# Side-chain requirements of a minibinder against a Chloroflexota peptidase A2 domain

The binder covered a surface made of an exposed strand edge, a neighboring hydrophobic patch and several loops, some of them rich in charged residues. This surface belongs to a peptidase A2 domain-containing protein from Chloroflexota, and the sequence used may represent a single domain of it. All structures were predicted, and all effects on binding were estimated from those models rather than measured.

Target sequence: MSVTFAYDATYPGPALPVLEFIIAATDAEQAQTVVGLVDSGADGTLIPAAILHAIGARKIDEAWARTVSGERYPVSIFVVTLTIGDYTLPDVELLANDRTDEIIVGRDVLNQLIVTLNGPAALLEVSA

Starting binder, 66 residues: MDEYYYYWLLKDENGNPYIYFRYSRTLEVERKDPRNPGKIYKFRVTPITVYYIYLDKDGNLVIKRR

Modelled complex:
Amino acid sequence: MSVTFAYDATYPGPALPVLEFIIAATDAEQAQTVVGLVDSGADGTLIPAAILHAIGARKIDEAWARTVSGERYPVSIFVVTLTIGDYTLPDVELLANDRTDEIIVGRDVLNQLIVTLNGPAALLEVSA
Amino acid sequence: MDEYYYYWLLKDENGNPYIYFRYSRTLEVERKDPRNPGKIYKFRVTPITVYYIYLDKDGNLVIKRR
């Protein structure tokens, strides 16, 4: 069975493909339904740190990020379970985004799904 | 490293002008393999920030992150 999501048409430019999902800590006592921009050009997924803290997600590692200006800073990596429609991705390791509130869904997640961008209908479909 | 932005001059429901400003940049991330400390994974992420920029009723410039 598949699930579909309407593109984000509130964006002033061309409508954005988005993916709705439930993000939860391993124990799943606290969870949130969130919407992220589908970005096949991104290697990794970014989740706002506030969301990760609110669901009680566990920090498992640190890494280093470098900006275009050369600024270098530490970033935290959290483990979560993602649920997209009926599809569950356990133990997903995501980067905390301390600097923005936008969720960016990269290929670390997208490559685990069959994702169809239906531009004429402005719908994103996740199928199995 | 790529960096880009887009902006639009728009009006809200009441006809008040504002700028929708969308800024994106590529971050390079380096993570050490926790099971193999000599190995480093490099990957790119692309954070996006949206700002609303407008003048309030007193004429002050406001920059509000979405």

In the starting model, the binder's second strand paired with the backbone of target W64 and R66, and its third strand with that of target D43 and G44. Binder W8, L10 and Y20 gathered around the target loop containing P12. Each variant was made from the running best, initially the starting binder, and compared with it. Substitutions always refer to the binder.

## The paired strands and their flanks

The variant carrying E30R, R31Q and P47V came out far behind in the prediction. Binder E30 had formed a salt bridge with target R66, binder R31 had bridged to target D61 and E93, and binder P47 had rested on target L46. The variant could not be placed reliably on the target. Lost charge pairing is a plausible cause, although the three substitutions were not separated.

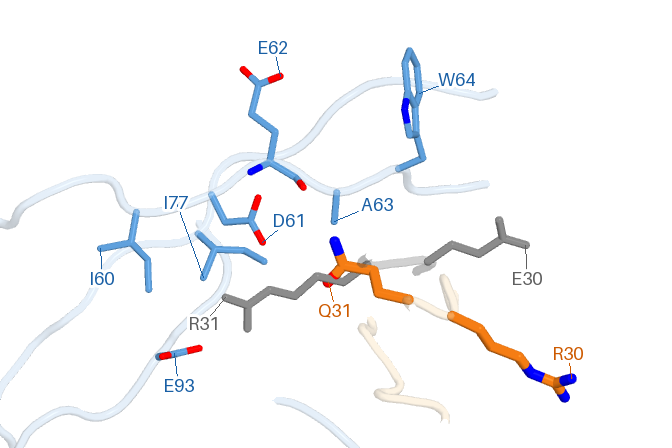
R31Q and E30R laid onto the earlier design's pose near target D61, W64 and E93, with old side chains in gray, new ones in orange and target residues in blue. These views use one predicted model apiece and draw its polar contacts as dashes; the text counts only contacts that most of the models share.

R22A, P34A and R44M together were computed to be strongly unfavorable, and no dependable binding mode emerged. Binder R22 had lain against target Y11, while binder P34 had no stable partner. Binder R44 had supplied backbone hydrogen bonds and a salt bridge to target D43, despite sitting near the like charge of target R107. Methionine cannot form that bridge, but its share of the loss is unknown.

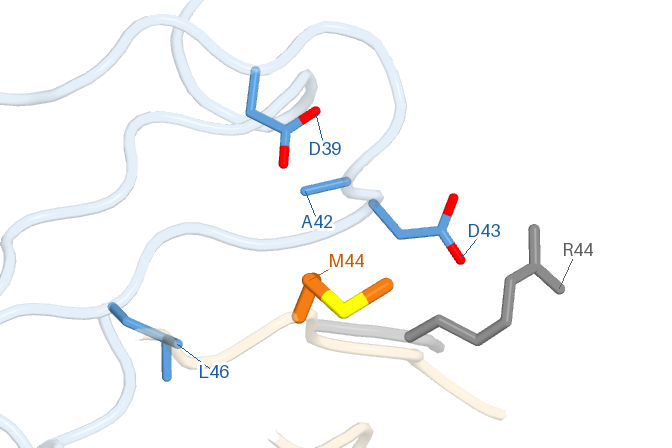
R44M superimposed on the earlier design's pose, beside target D39, A42 and D43.

Combining R22F, E30I and R66Q also put the design far behind in the prediction. The last two substitutions removed the charges behind two salt bridges, from binder E30 to target R66 and from binder R66 to target E102, while R22F altered a contact with target Y11. The complex became uncertain, possibly through weaker electrostatic complementarity.

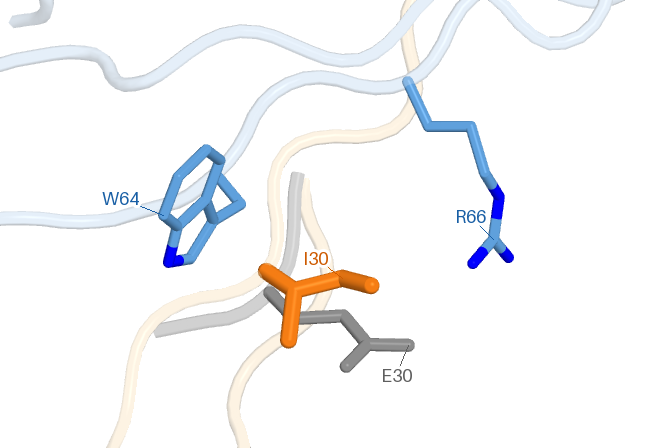
E30I with target W64 and R66.

For Y20F, T46K and I48R, the computed effect was highly unfavorable. Binder Y20 had contacted target Y11 and P12, binder I48 had leaned on target I104, and binder T46 had only grazed the surface nearby. Two long cationic side chains may fit poorly beside target I104, but there was no trustworthy pose in which to check this.

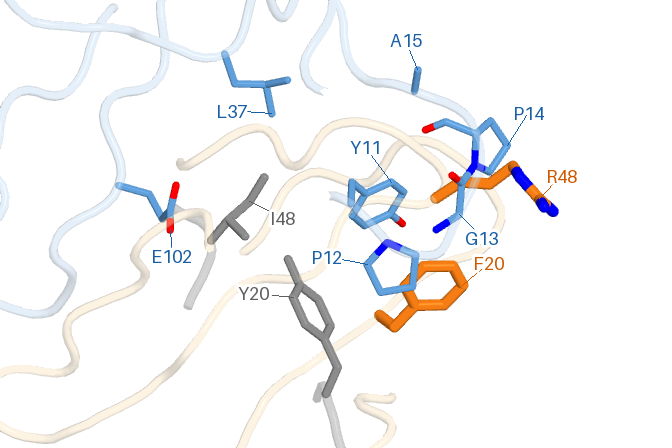
I48R and Y20F overlaid on the earlier design's pose, with target Y11, P12, L37 and E102.

A variant with T26A, K32T and F43V fell well behind in the prediction and lacked a well-defined position on the target. Binder T26 and K32 had been peripheral, whereas binder F43 had covered target D43, G44 and L95. Valine's shorter reach makes F43V the likeliest contributor, though it was not tested alone.

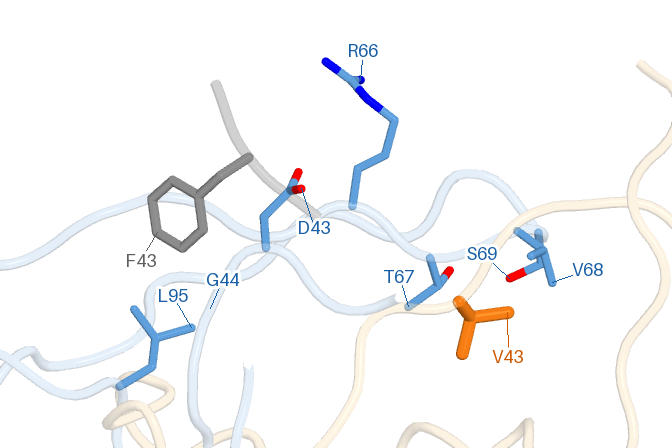
F43V placed on the earlier design's pose, near target D43, G44 and L95.

R31Y alone was computed to be strongly unfavorable. The arginine had lain across target A63 and I77 and paired its charge with target D61 and E93. Tyrosine offers nonpolar surface but is neutral and less flexible, and with it the binder no longer docked convincingly. This suggests that the site suits a long, positively charged side chain.

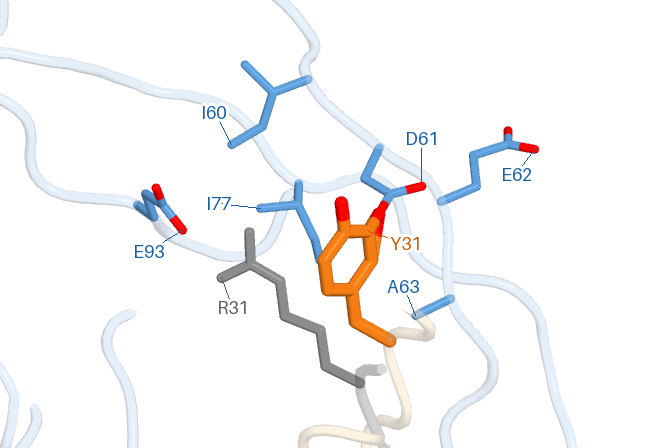
R31Y among target D61, A63, I77 and E93.

The single substitution R25Q came out ahead in the prediction and became the running best. Binder R25 had sat close to target R99, another positive charge. Glutamine instead settled against target V68 and hydrogen-bonded to its backbone. Relief of repulsion and the new bond probably outweighed the packing lost between binder R44 and target D43 and between binder T49 and target T100.

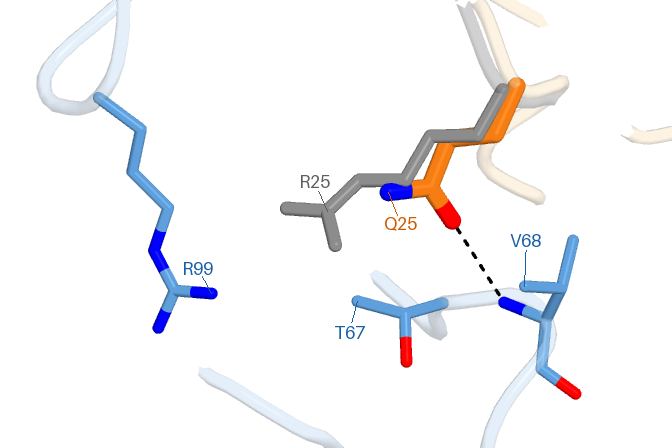
R25Q with target T67, V68 and R99.

## The hydrophobic patch and surrounding loops

On the R25Q background, R22I, L27W and T49N were computed to be unfavorable. Binder L27 had touched target T67, whereas tryptophan reached target L46, Y73, N97 and R99. Binder N49 met target T100, and binder I22 only brushed target Y11. Despite further new contacts elsewhere, the hydrogen bonds from binder Q25 to target V68 and from binder R44 to target G44 disappeared, as did the contact of binder F43 with target L95. The added bulk may have disturbed the seating of the strands.

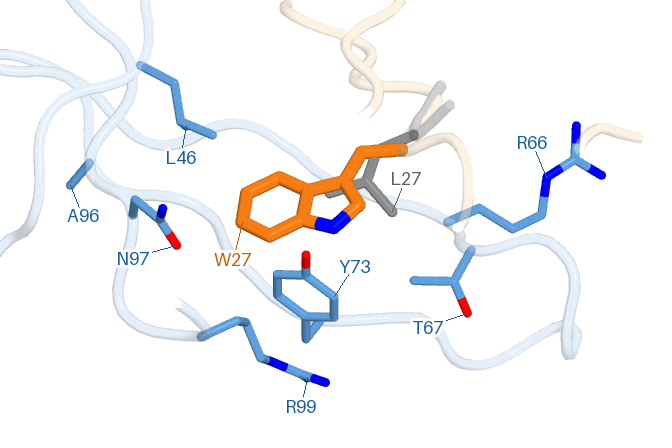
L27W amid target L46, T67, Y73, N97 and R99.

E3D, F43W and V45A left the design behind the running best in the prediction. Binder D3 still met target V68, and binder W43 reached the same partners as phenylalanine, target D43 and L95. Binder A45 kept target L46 but lost target G44. Binder Q25 also released target V68, and these losses apparently mattered more than a restored contact between binder T49 and target T100.

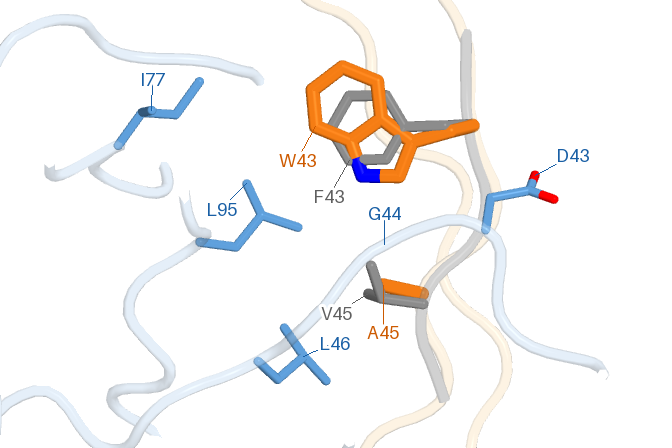
F43W and V45A with target D43, G44, L46 and L95.

The set Y20F, R31N and F43L was computed to be unfavorable by a wide margin, with no credible arrangement of the complex. It altered binder residues that had contacted the target's P12 loop, its acidic D61 and E93, and its L95. Losing the charge of binder R31 would agree with the result for R31Y, but the other substitutions may have contributed.

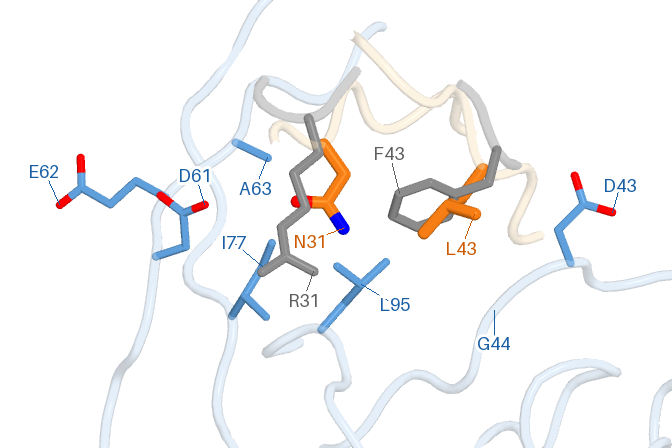
R31N and F43L with target D43, D61, A63, I77 and L95.

P34K came out about level in the prediction and was not adopted at this step. Where proline had made no lasting contact, lysine formed a salt bridge with target D61 and a hydrogen bond to the backbone of target I60. Such bonds from a loop may do little more than repay the cost of ordering and desolvating a flexible side chain.

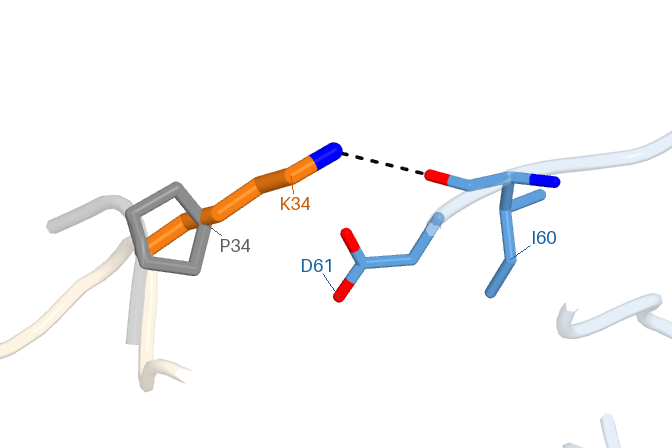
P34K beside target I60 and D61.

With Y20N, the binder dropped far behind in the prediction. The tyrosine had lain against target Y11 and P12, and the asparagine variant had no reliable pose. Aromatic rings stack well on proline, so a small polar amide probably could not provide the surface this loop needs.

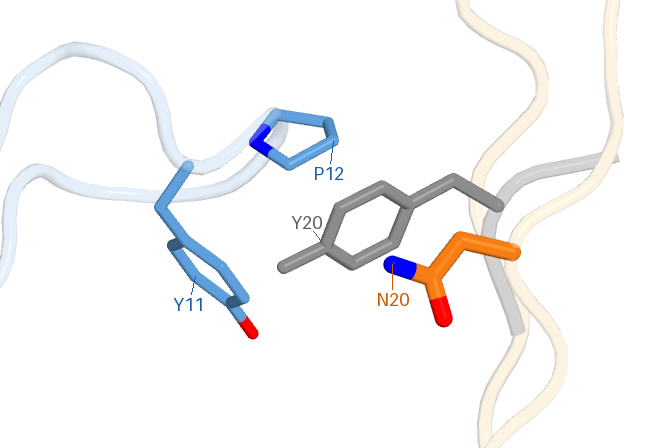
Y20N laid onto the earlier design's pose, next to target Y11 and P12.

T49E was computed to be roughly neutral, and the running best was unchanged. Threonine had only skimmed target T100, and glutamate made fuller contact with it. The new carboxylate found no salt bridge, which may explain the lack of a gain.

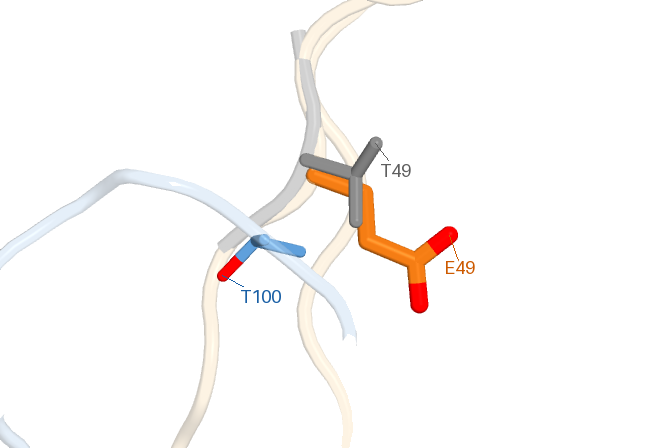
T49E beside target T100.

P34K combined with Y41R and P47D came out ahead in the prediction, and all three were carried forward. Binder D47 kept proline's contact with target L46 and added packing and a hydrogen bond to target T100. Binder K34 again paired with target D61, while binder R41 had no consistent partner. Among other shifts, binder R22 gained a salt bridge to target E102, binder T46 met target I104, and the packing of binder Q25 moved from target V68 to T67. Because P34K alone had been neutral, P47D is an attractive explanation, but it was not isolated.

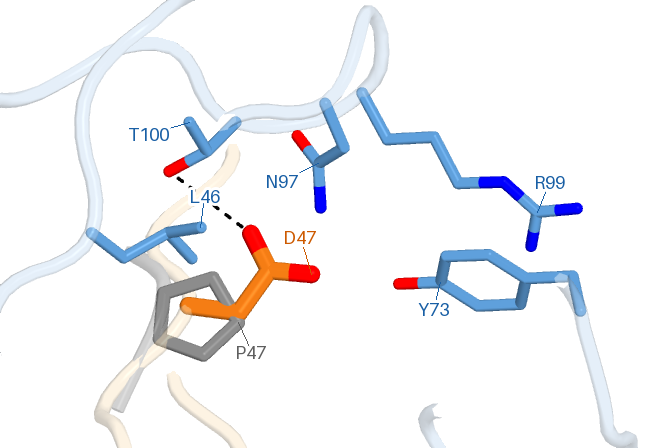
P47D with target L46, R99 and T100.

## The acidic sites and the proline-containing loop

Introducing V29L, R31Y and D47G into this running best was computed to be very unfavorable, and the binder's placement became uncertain. Binder V29 had contacted target L95, and binder D47 had bonded to target T100. R31Y again removed the charge facing target D61 and E93. Since it had caused a large loss alone, little can be concluded about the other two substitutions.

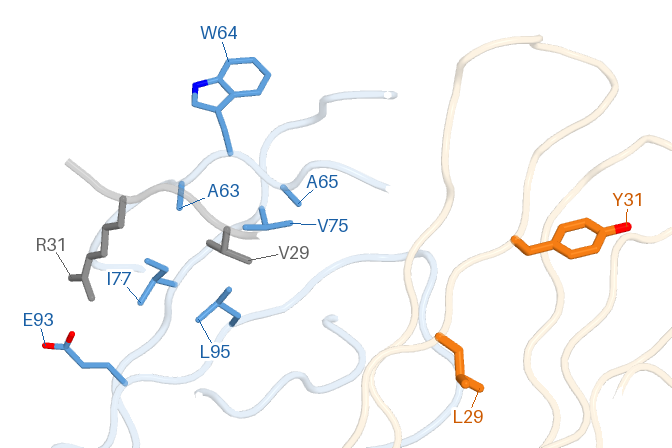
R31Y and V29L superimposed on the earlier design's pose, with target A63, I77, E93 and L95.

The variant with R31G, R44L and R65E came out behind in the prediction. Binder G31 retained only a faint contact with target A63, and binder K34 switched from target D61 to E93, perhaps compensating in part. Binder E65 lost the arginine's salt bridge to target D101 and its hydrogen bonds to the backbone of target D98 and R99. Binder L44 preserved the main-chain bonds to target D43 and G44, so the loss more probably arose at binder positions 31 or 65.

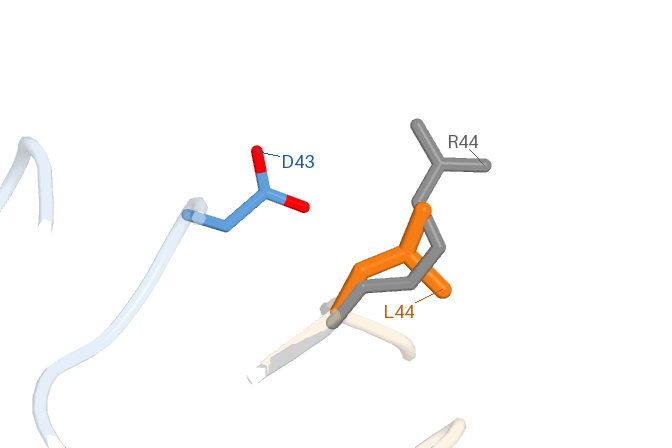
R44L beside target D43.

Y6L, R22V and T49S were jointly computed to be favorable and entered the running best. Binder L6 and V22 only grazed target Y11, and binder S49 lightly touched target D101. The salt bridge from binder R22 to target E102 was gone, and binder V50 now lay against that glutamate. Backbone hydrogen bonds from binder I48 and V50 to target D101 were also lost. These contacts do not readily explain the improvement.

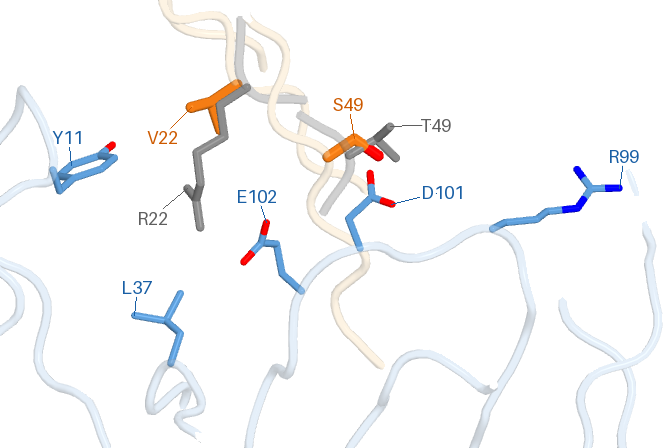
R22V and T49S with target Y11, D101 and E102.

R65A made no appreciable difference in the prediction and was not retained. Alanine gave up the arginine's packing and salt bridge with target D101. Binder T46 and D47 also lost contacts, while binder R44 regained its bridge to target D43 along with its proximity to target R107. The interaction with target D101 thus appeared dispensable in this background.

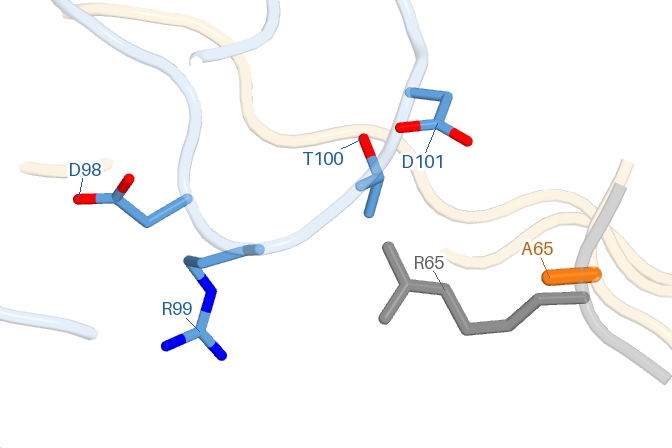
R65A near target D98, R99, T100 and D101.

W8L was computed to be strongly unfavorable. The tryptophan had spanned target Y11, P12 and G13, whereas leucine reached only the proline, and binder V50 lost its contact with target E102. The loop seems to need the broad, flat face of a ring, which hydrophobicity alone did not replace.

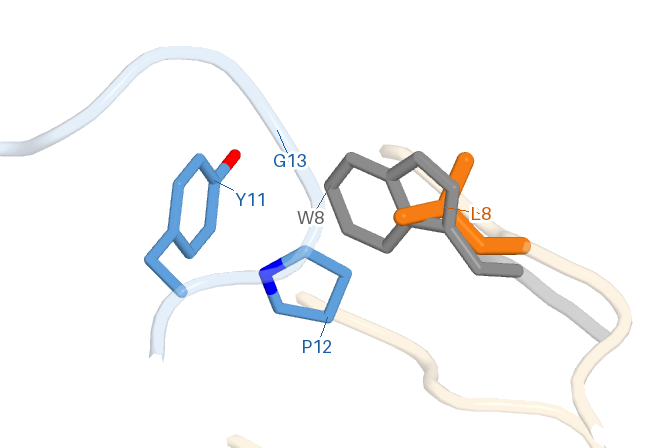
W8L against target Y11, P12 and G13.

## The interface as a whole

The overall best design carried Y6L, R22V, R25Q, P34K, Y41R, P47D and T49S. It came out far ahead of the starting binder in the prediction, and its interface was modelled with confidence.

Final binder: MDEYYLYWLLKDENGNPYIYFVYSQTLEVERKDKRNPGKIRKFRVTDISVYYIYLDKDGNLVIKRR

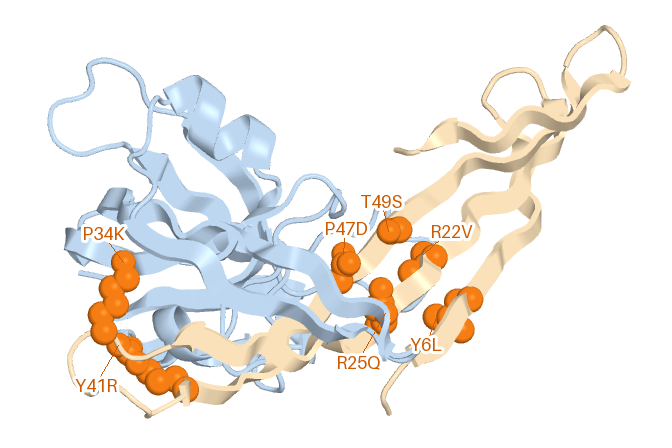
The whole final complex, with the target in pale blue, the binder in pale orange and side chains that differ from the start as orange spheres.

The predictions favor aromatic side chains at binder positions 8 and 20, tryptophan and tyrosine here, against the target's P12 loop. They also favor arginine at binder position 31, between target D61 and E93, and neutral glutamine over arginine at binder position 25, near target V68 and R99. Single substitutions support each of these preferences.

Less direct evidence favors keeping the backbone pairing through binder E28, E30 and R44, with nonpolar binder V29, F43, V45 and I48 over target L46, L95 and I104. A hydrogen-bond acceptor at binder position 47 may help by engaging target T100. Binder positions 22, 34, 49 and 65 tolerated some change.

The predictions argue against replacing binder W8 or Y20 with smaller nonaromatic residues, removing the charge of binder R31, or restoring a positive charge at binder position 25. Extra peripheral contacts did not by themselves improve predicted binding, and added bulk is best avoided where it costs backbone hydrogen bonds.